# Mutating a minibinder against a 4Fe-4S ferredoxin-type protein

The target was a 4Fe-4S ferredoxin-type domain-containing protein from unclassified Nitrospirota.

Target sequence, possibly a single domain: MGKVVINIEFCKGCELCTTACTKKLLKVGCAFNKSGYYAVEYCGADGECTGCALCAEMCPDAAIEVWK

Starting binder: SHLMRFRINGKEITISAKEFDRFLESDPKLVAEFAKALKERLKSIKPKRNVSPTREHVEILASLVAKKFPGVSEFDALRLGVRIHRRVYPLLQ

In silico complex, binder last:
């Protein structure tokens, strides 16, 4: 069981992480962050994340941490 | 772990993202080659308002990875592109 933590202020909305998650647990959010990008948000239920960390690996801005 | 497999000089290798980071650290000329090639590709591309160019950078780098390291999957080429982008981005400034 994993937990995804997203620093929305680091996120530039490139959406590479959404393509990496096979369970589709990440989605672009509805509000701009301070840099003017729509940051991604975790949209899965508690316990759906396996903790694989591919989303974090795919983030070029290091905006994502995954905890097991 | 999430190992990647591709060919260098006709030999297949299998490495982690961490091992690839170390490979890039050991070969600054390779990083410079990717930076130069990315800059050339970007000359023909118009920036978009309110959209980070980062995805486009990574996608271009992934295509360059696929040419340089035959046998890499499309997904692994993107993973390698992300690692390269982190090192190339400061050189674009």
């Amino acid at each position: 069981m994993g937990k995804v933590v997203i620093n929305i202020e680091f996120c530039k909305g490139c959406e590479l992480c959404t393509t990496a998650c096979t369970k589709k647990l990440l989605k672009v959010g509805c509000a701009f962050n301070k840099s003017g990008y729509y940051a991604v948000e975790y949209c899965g239920a508690d316990g759906e994340c396996t903790g694989c960390a591919l989303c974090a690996e795919m983030c070029p801005d290091a905006a994502i941490e995954v905890w097991k | 772990s999430h190992l990647m497999r591709f060919r260098i000089n006709g030999k297949e290798i299998t490495i982690s993202a961490k091992e690839f980071d170390r490979f890039l650290e050991s070969d600054p000329k390779l990083v410079a080659e990717f930076a130069k090639a990315l800059k050339e590709r970007l000359k023909s591309i118009k920036p978009k308002r309110n959209v980070s160019p980062t995805r486009e950078h990574v996608e271009i780098l992934a295509s360059l990875v696929a040419k340089k390291f035959p046998g890499v999957s499309e997904f692994d080429a993107l993973r390698l592109g992300v690692r390269i982008h982190r090192r190339v981005y400061p050189l674009l400034q």

Every structure and binding effect here was computed, and none was measured.

1. When it came to S1D, K43R, V82A and R86I, predicted binding improved on the starting design. In the binder's fourth helix, Ala82 still touched the target's Met58 and Pro60, while Ile86 traded arginine's hydrogen bond to the Cys59 backbone for packing against Pro60. The binder's Arg83 and His85 gained hydrogen bonds to the backbones of target Ala56 and Pro60, respectively. Positions 1 and 43 made no lasting contact. The helix may have settled more snugly, though no single mutation could be credited. All four were kept in what became the current lead.

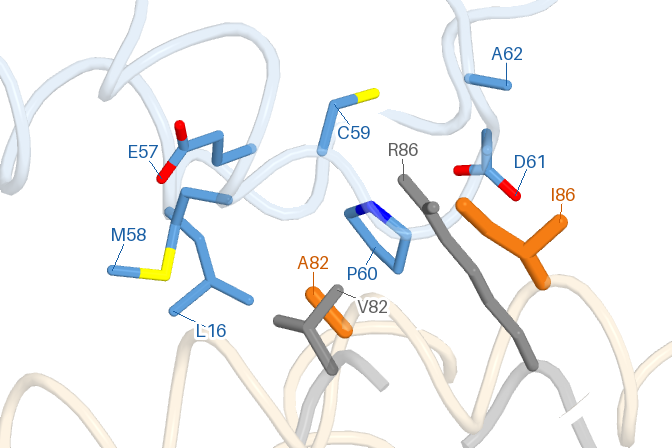
V82A and R86I near the target's Met58, Cys59 and Pro60, with old side chains in gray, new ones in orange and target residues in blue. The close-ups each come from a single predicted structure, whose polar contacts are dashed; the text counts only contacts that most of the models share.

2. I'd call T54W with Y89W a big loser for predicted binding against the current lead. The binder's Thr54, in helix 3, had rested on target Cys14 and Pro60, and Tyr89, in helix 4, on target Lys12. With two tryptophans, no reliable binding position emerged. A large indole ring may not have fitted in threonine's place, but either mutation could have been responsible.

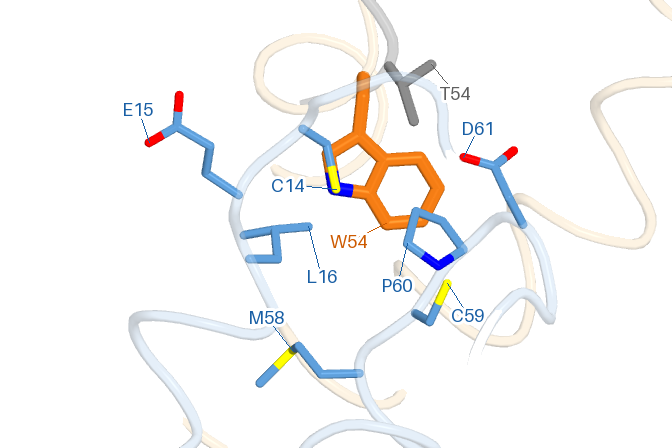
T54W, overlaid on the earlier design's pose, near target Cys14 and Pro60.

3. Compared with the current lead, T54N, F75L, R83K and Y89D came out far worse in the prediction. Besides positions 54 and 89, this design altered the binder's Phe75, which had covered target Ala20, Leu54 and Met58, and Arg83, which had hydrogen-bonded to the target backbone at Ala56 and Glu57. The complex could not be modelled with confidence. Leucine offers less hydrophobic surface than phenylalanine, and lysine fewer hydrogen-bond donors than arginine, so several losses may have added up.

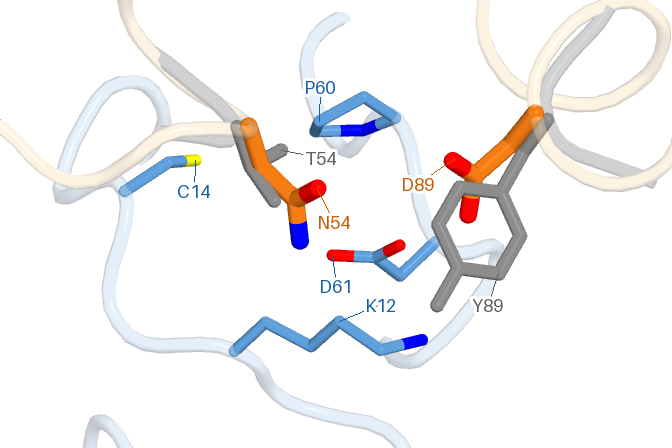
T54N and Y89D, overlaid on the earlier pose, with target Lys12, Cys14 and Pro60.

4. After A17G and F75Y, predicted affinity was far lower than the current lead's. The binder's Ala17, in helix 1, had touched target Glu57, and Phe75 had lain on the hydrophobic Ala20, Leu54 and Met58 patch. The new design had no dependable placement. Glycine can loosen a helix, and tyrosine may have pushed a hydroxyl into nonpolar surroundings, but the two effects were not separated.

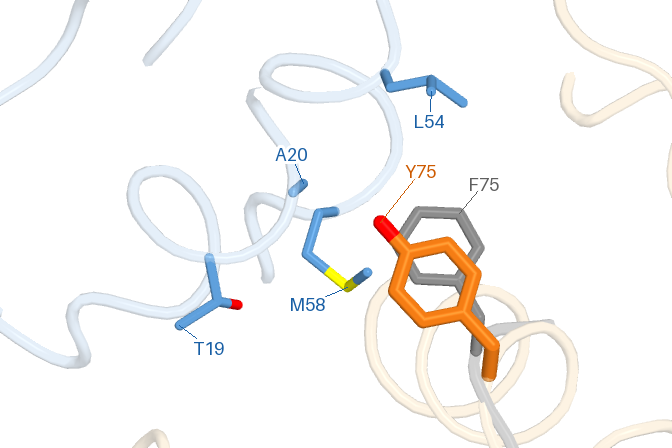
F75Y, overlaid on the earlier pose, beside target Ala20, Leu54 and Met58.

5. With the current lead as the baseline, E56Q and Y89H raised predicted affinity. The binder's Tyr89 had simply leaned on target Lys12, whereas His89 formed a hydrogen bond with it. That bond was a plausible source of the gain. Position 56, in helix 3, had no persistent target contact before or after, although removing its charge might have helped indirectly. Both mutations joined the current lead.

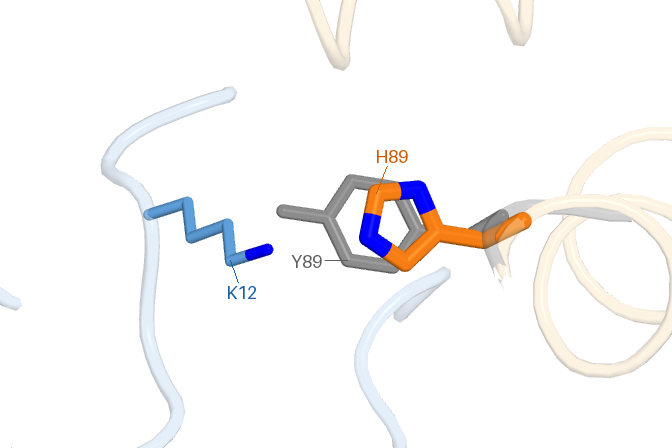
Y89H next to the target's Lys12.

6. As for F75T, A82P, H85K and I86R, modelled binding fell far below the current lead's. All four sat in binder helix 4, where Phe75 had covered the hydrophobic patch, Ala82 had met target Met58 and Pro60, and His85 and Ile86 had also contacted Pro60. No trustworthy complex resulted. Proline lacks the backbone NH that a helix needs, making it a likely suspect, though losing the aromatic ring at 75 could also have been costly.

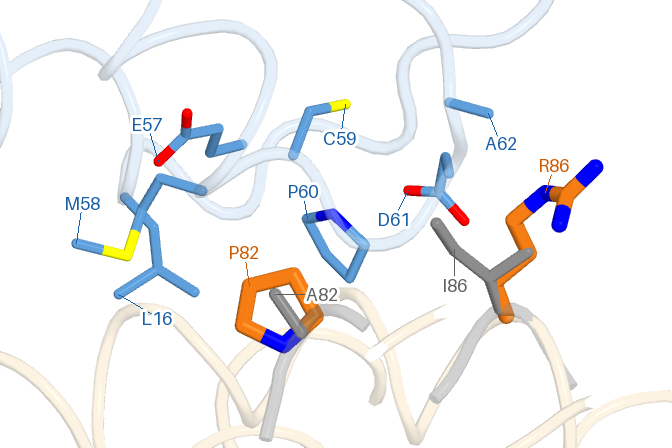
A82P and I86R, overlaid on the earlier pose, around target Met58, Cys59 and Pro60.

7. I'd rate H2Y, T54V, H85T and H89V as far behind the current lead in expected binding. The three binder histidines had each made a hydrogen bond: His2 to the target's Cys52 backbone, His85 to its Pro60 backbone and His89 to Lys12. Thr54 lost its hydroxyl while keeping roughly its shape. The binder's position became uncertain, perhaps because so many polar groups changed together.

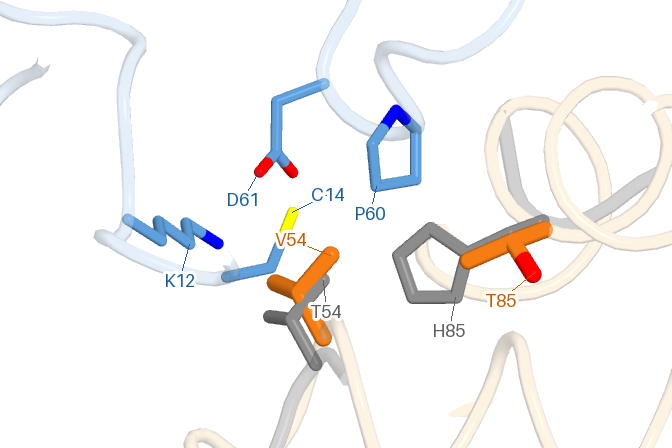
T54V and H85T, overlaid on the earlier pose, with target Cys14 and Pro60.

8. Set against the current lead, V58I and H89Y scored as a much weaker predicted binder. The binder's Val58, in helix 3, had nestled against target Leu16 and Pro60, and His89 had bonded to Lys12. No convincing docked arrangement remained. Because Tyr89 had been compatible with a defined interface earlier, suspicion fell more on Ile58, whose extra carbon may have crowded a tight spot.

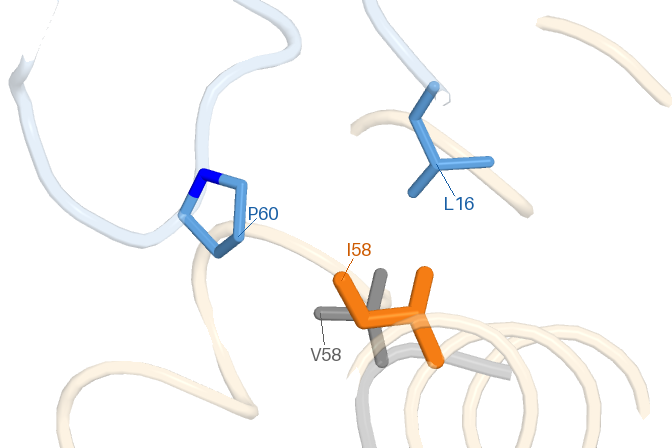
V58I beside target Leu16 and Pro60.

9. Following R79T and R83A, computed affinity was much lower than for the current lead. In binder helix 4, Arg79 had formed a salt bridge with target Glu57 and lain along Leu54 and Met58, while Arg83 had bonded to the Ala56 and Glu57 backbone. The prediction no longer settled on a pose. Threonine and alanine are short and uncharged, so they probably could not replace the arginines around this acidic site.

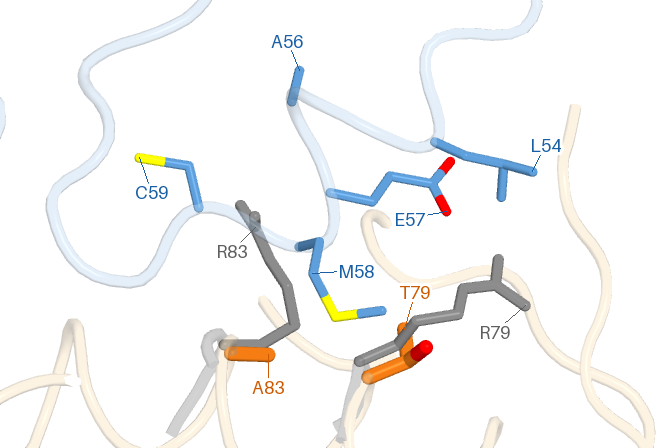
R79T and R83A, overlaid on the earlier pose, facing target Leu54, Ala56, Glu57 and Met58.

10. Taking the current lead as the baseline, F75S and L78F sharply lowered predicted affinity. The binder's Phe75 and Leu78, a helical turn apart, had both pressed on target Met58. With the aromatic ring moved along the helix, the binder could not be placed reliably. Serine probably left Ala20 and Leu54 less covered, and Phe78 evidently did not compensate.

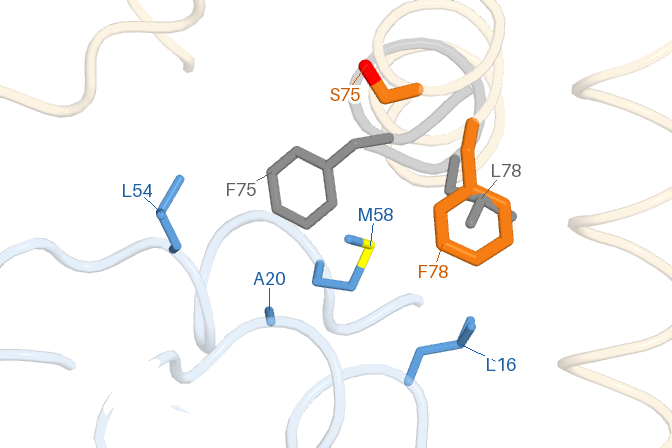
F75S and L78F, overlaid on the earlier pose, near target Ala20, Leu54 and Met58.

11. When it came to F75Y, L78V, H85N and H89W, predicted binding was far poorer than the current lead's. These helix 4 mutations disturbed both binder residues just described at target Met58, along with the histidines that had bonded to Pro60 and Lys12. The modelled complex was too uncertain to read. Tyr75 and Trp89 had each appeared in a weaker design before, but neither had been tested alone.

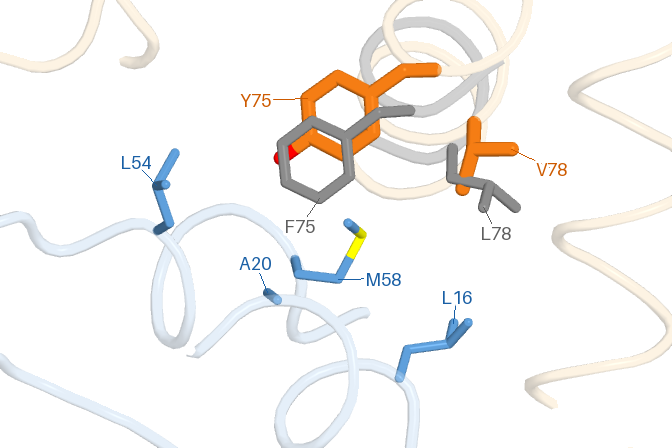
F75Y and L78V, overlaid on the earlier pose, with target Leu16, Ala20, Leu54 and Met58.

12. I'd call D1S, S26A, R49K and S52N a winner over the current lead for predicted binding. In a binder loop, Ser52 had only grazed target Lys12, Gly13 and Cys14. Asn52 hydrogen-bonded to the backbone of the first two and rested against the third, suggesting that its longer amide reached where serine could not. The restored Ser1 just brushed target Glu57, and positions 26 and 49 made no stable contact. Asn52 was the likeliest contributor, and all four were carried forward.

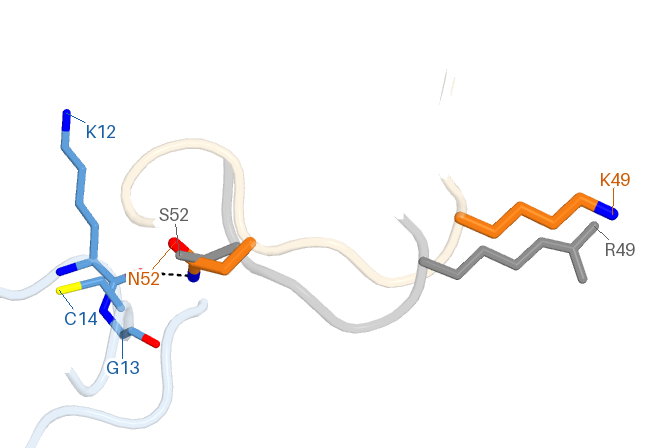
S52N and R49K, with the target's Lys12, Gly13 and Cys14.

13. Relative to the current lead, N52S and I86P were predicted to bind far worse. The binder's Ser52 went back to skimming the target's Lys12 to Cys14 loop. Pro86 still touched target Pro60, but Ala82 lost its contact there, His85 lost its bond to that residue's backbone, and Arg83 lost its bond to Ala56. A new bond from binder Arg55 to the target's Glu15 backbone did not make up for this. Proline probably distorted helix 4, compounding the loss of asparagine.

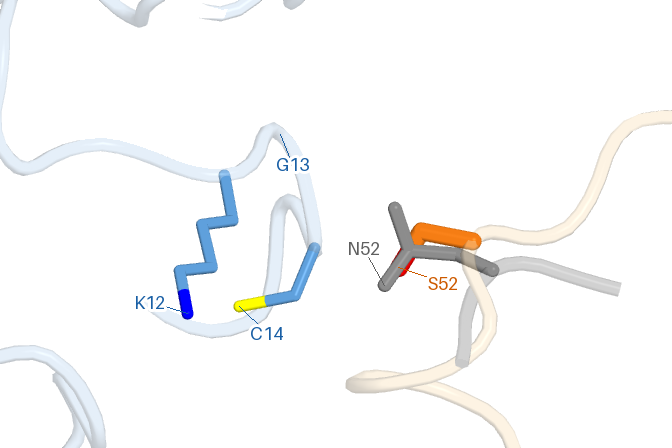
N52S alongside target Lys12, Gly13 and Cys14.

14. After R55L, F75S, R83Q and H85Y, expected affinity dropped far below that of the current lead. The binder's Arg55, in helix 3, had bonded to the target's Cys14 backbone and lain against Cys14 and Leu16. Leucine's side chain cannot make that bond. The other mutations altered helix 4 contacts with the hydrophobic patch, Glu57 and Pro60. No credible binding geometry was found, and the blame could not be divided.

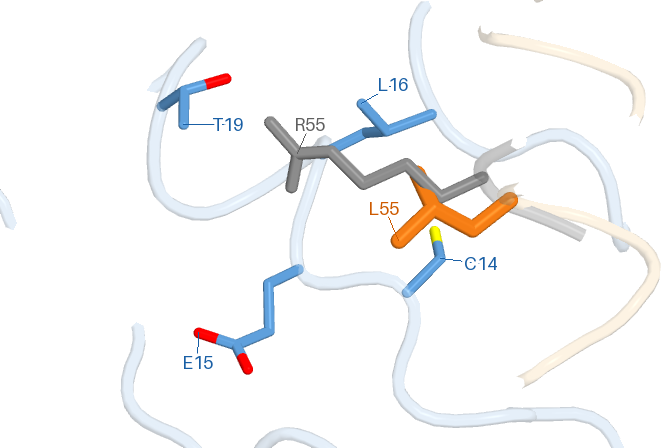
R55L near target Cys14, Glu15 and Leu16.

15. From the current lead's baseline, R83K and I86V greatly reduced predicted affinity. The binder's Val86 still sat against target Pro60, but Lys83 hardly reached Glu57 and lost arginine's hydrogen bonds to the Ala56 and Glu57 backbone. Positive charge alone therefore seemed insufficient, with arginine's broad guanidinium group better suited to those carbonyls. The smaller valine may also have contributed.

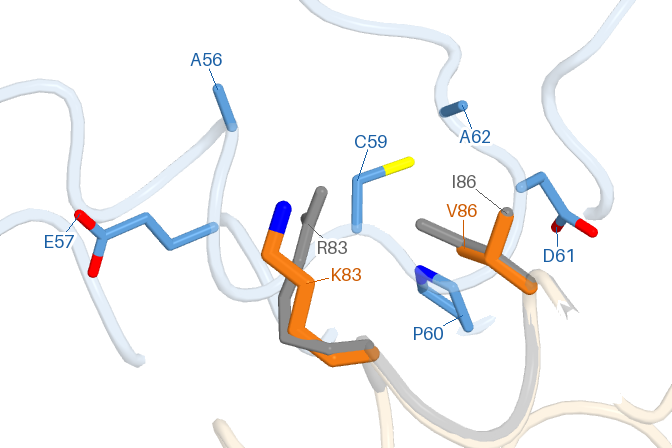
R83K and I86V with target Ala56, Glu57 and Pro60.

16. With H2Q, A17K, R55L and A82V, computed binding ended up far worse than the current lead's. The binder's His2 had touched target Cys52 and Leu54, Ala17 had met Glu57, Arg55 had held the Cys14 backbone, and Ala82 had fitted against Met58 and Pro60. The variant's placement was unresolved. Val82 had been accommodated in the starting design, so crowding by Lys17 or the loss of Arg55 may have mattered more.

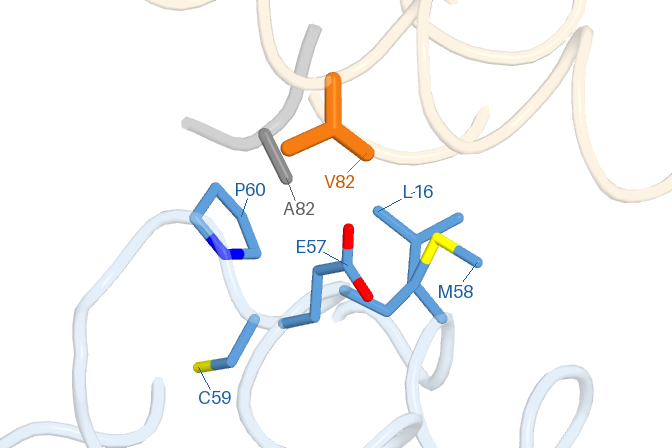
A82V next to target Met58 and Pro60.

Design 12 was the best overall, with a confidently modelled interface and far better predicted binding than the start. It carried S26A, K43R, R49K, S52N, E56Q, V82A, R86I and Y89H.

Final binder: SHLMRFRINGKEITISAKEFDRFLEADPKLVAEFAKALKERLRSIKPKKNVNPTRQHVEILASLVAKKFPGVSEFDALRLGARIHIRVHPLLQ

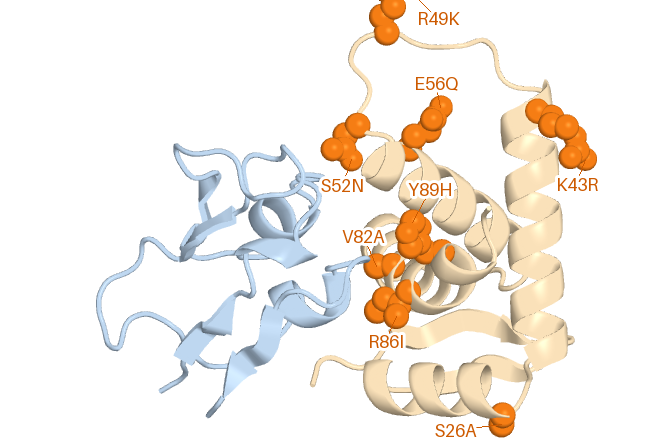
The final complex, with the target in pale blue, the binder in pale orange and side chains that differ from the start as orange spheres.

The predictions favored a closely fitted hydrophobic core. Binder Phe75 covered the target's Ala20, Leu54 and Met58, with Leu78 also on Met58. Compact Thr54, Val58 and Ala82, together with Ile86, surrounded target Pro60.

Around that core, they favored polar side chains able to reach the target's backbone: Asn52 for Lys12 and Gly13, Arg55 for Cys14, Arg83 for Ala56 and Glu57, and His85 for Pro60. Binder Arg79 supplied a salt bridge to target Glu57, and His89 a hydrogen bond to Lys12.

They disfavored designs that replaced Phe75, added bulk at 54 or 58, put proline in helix 4, or swapped out the interface arginines at 55, 79 and 83, even with lysine at 83. Since every design changed several residues at once, these preferences remain inferences from combinations.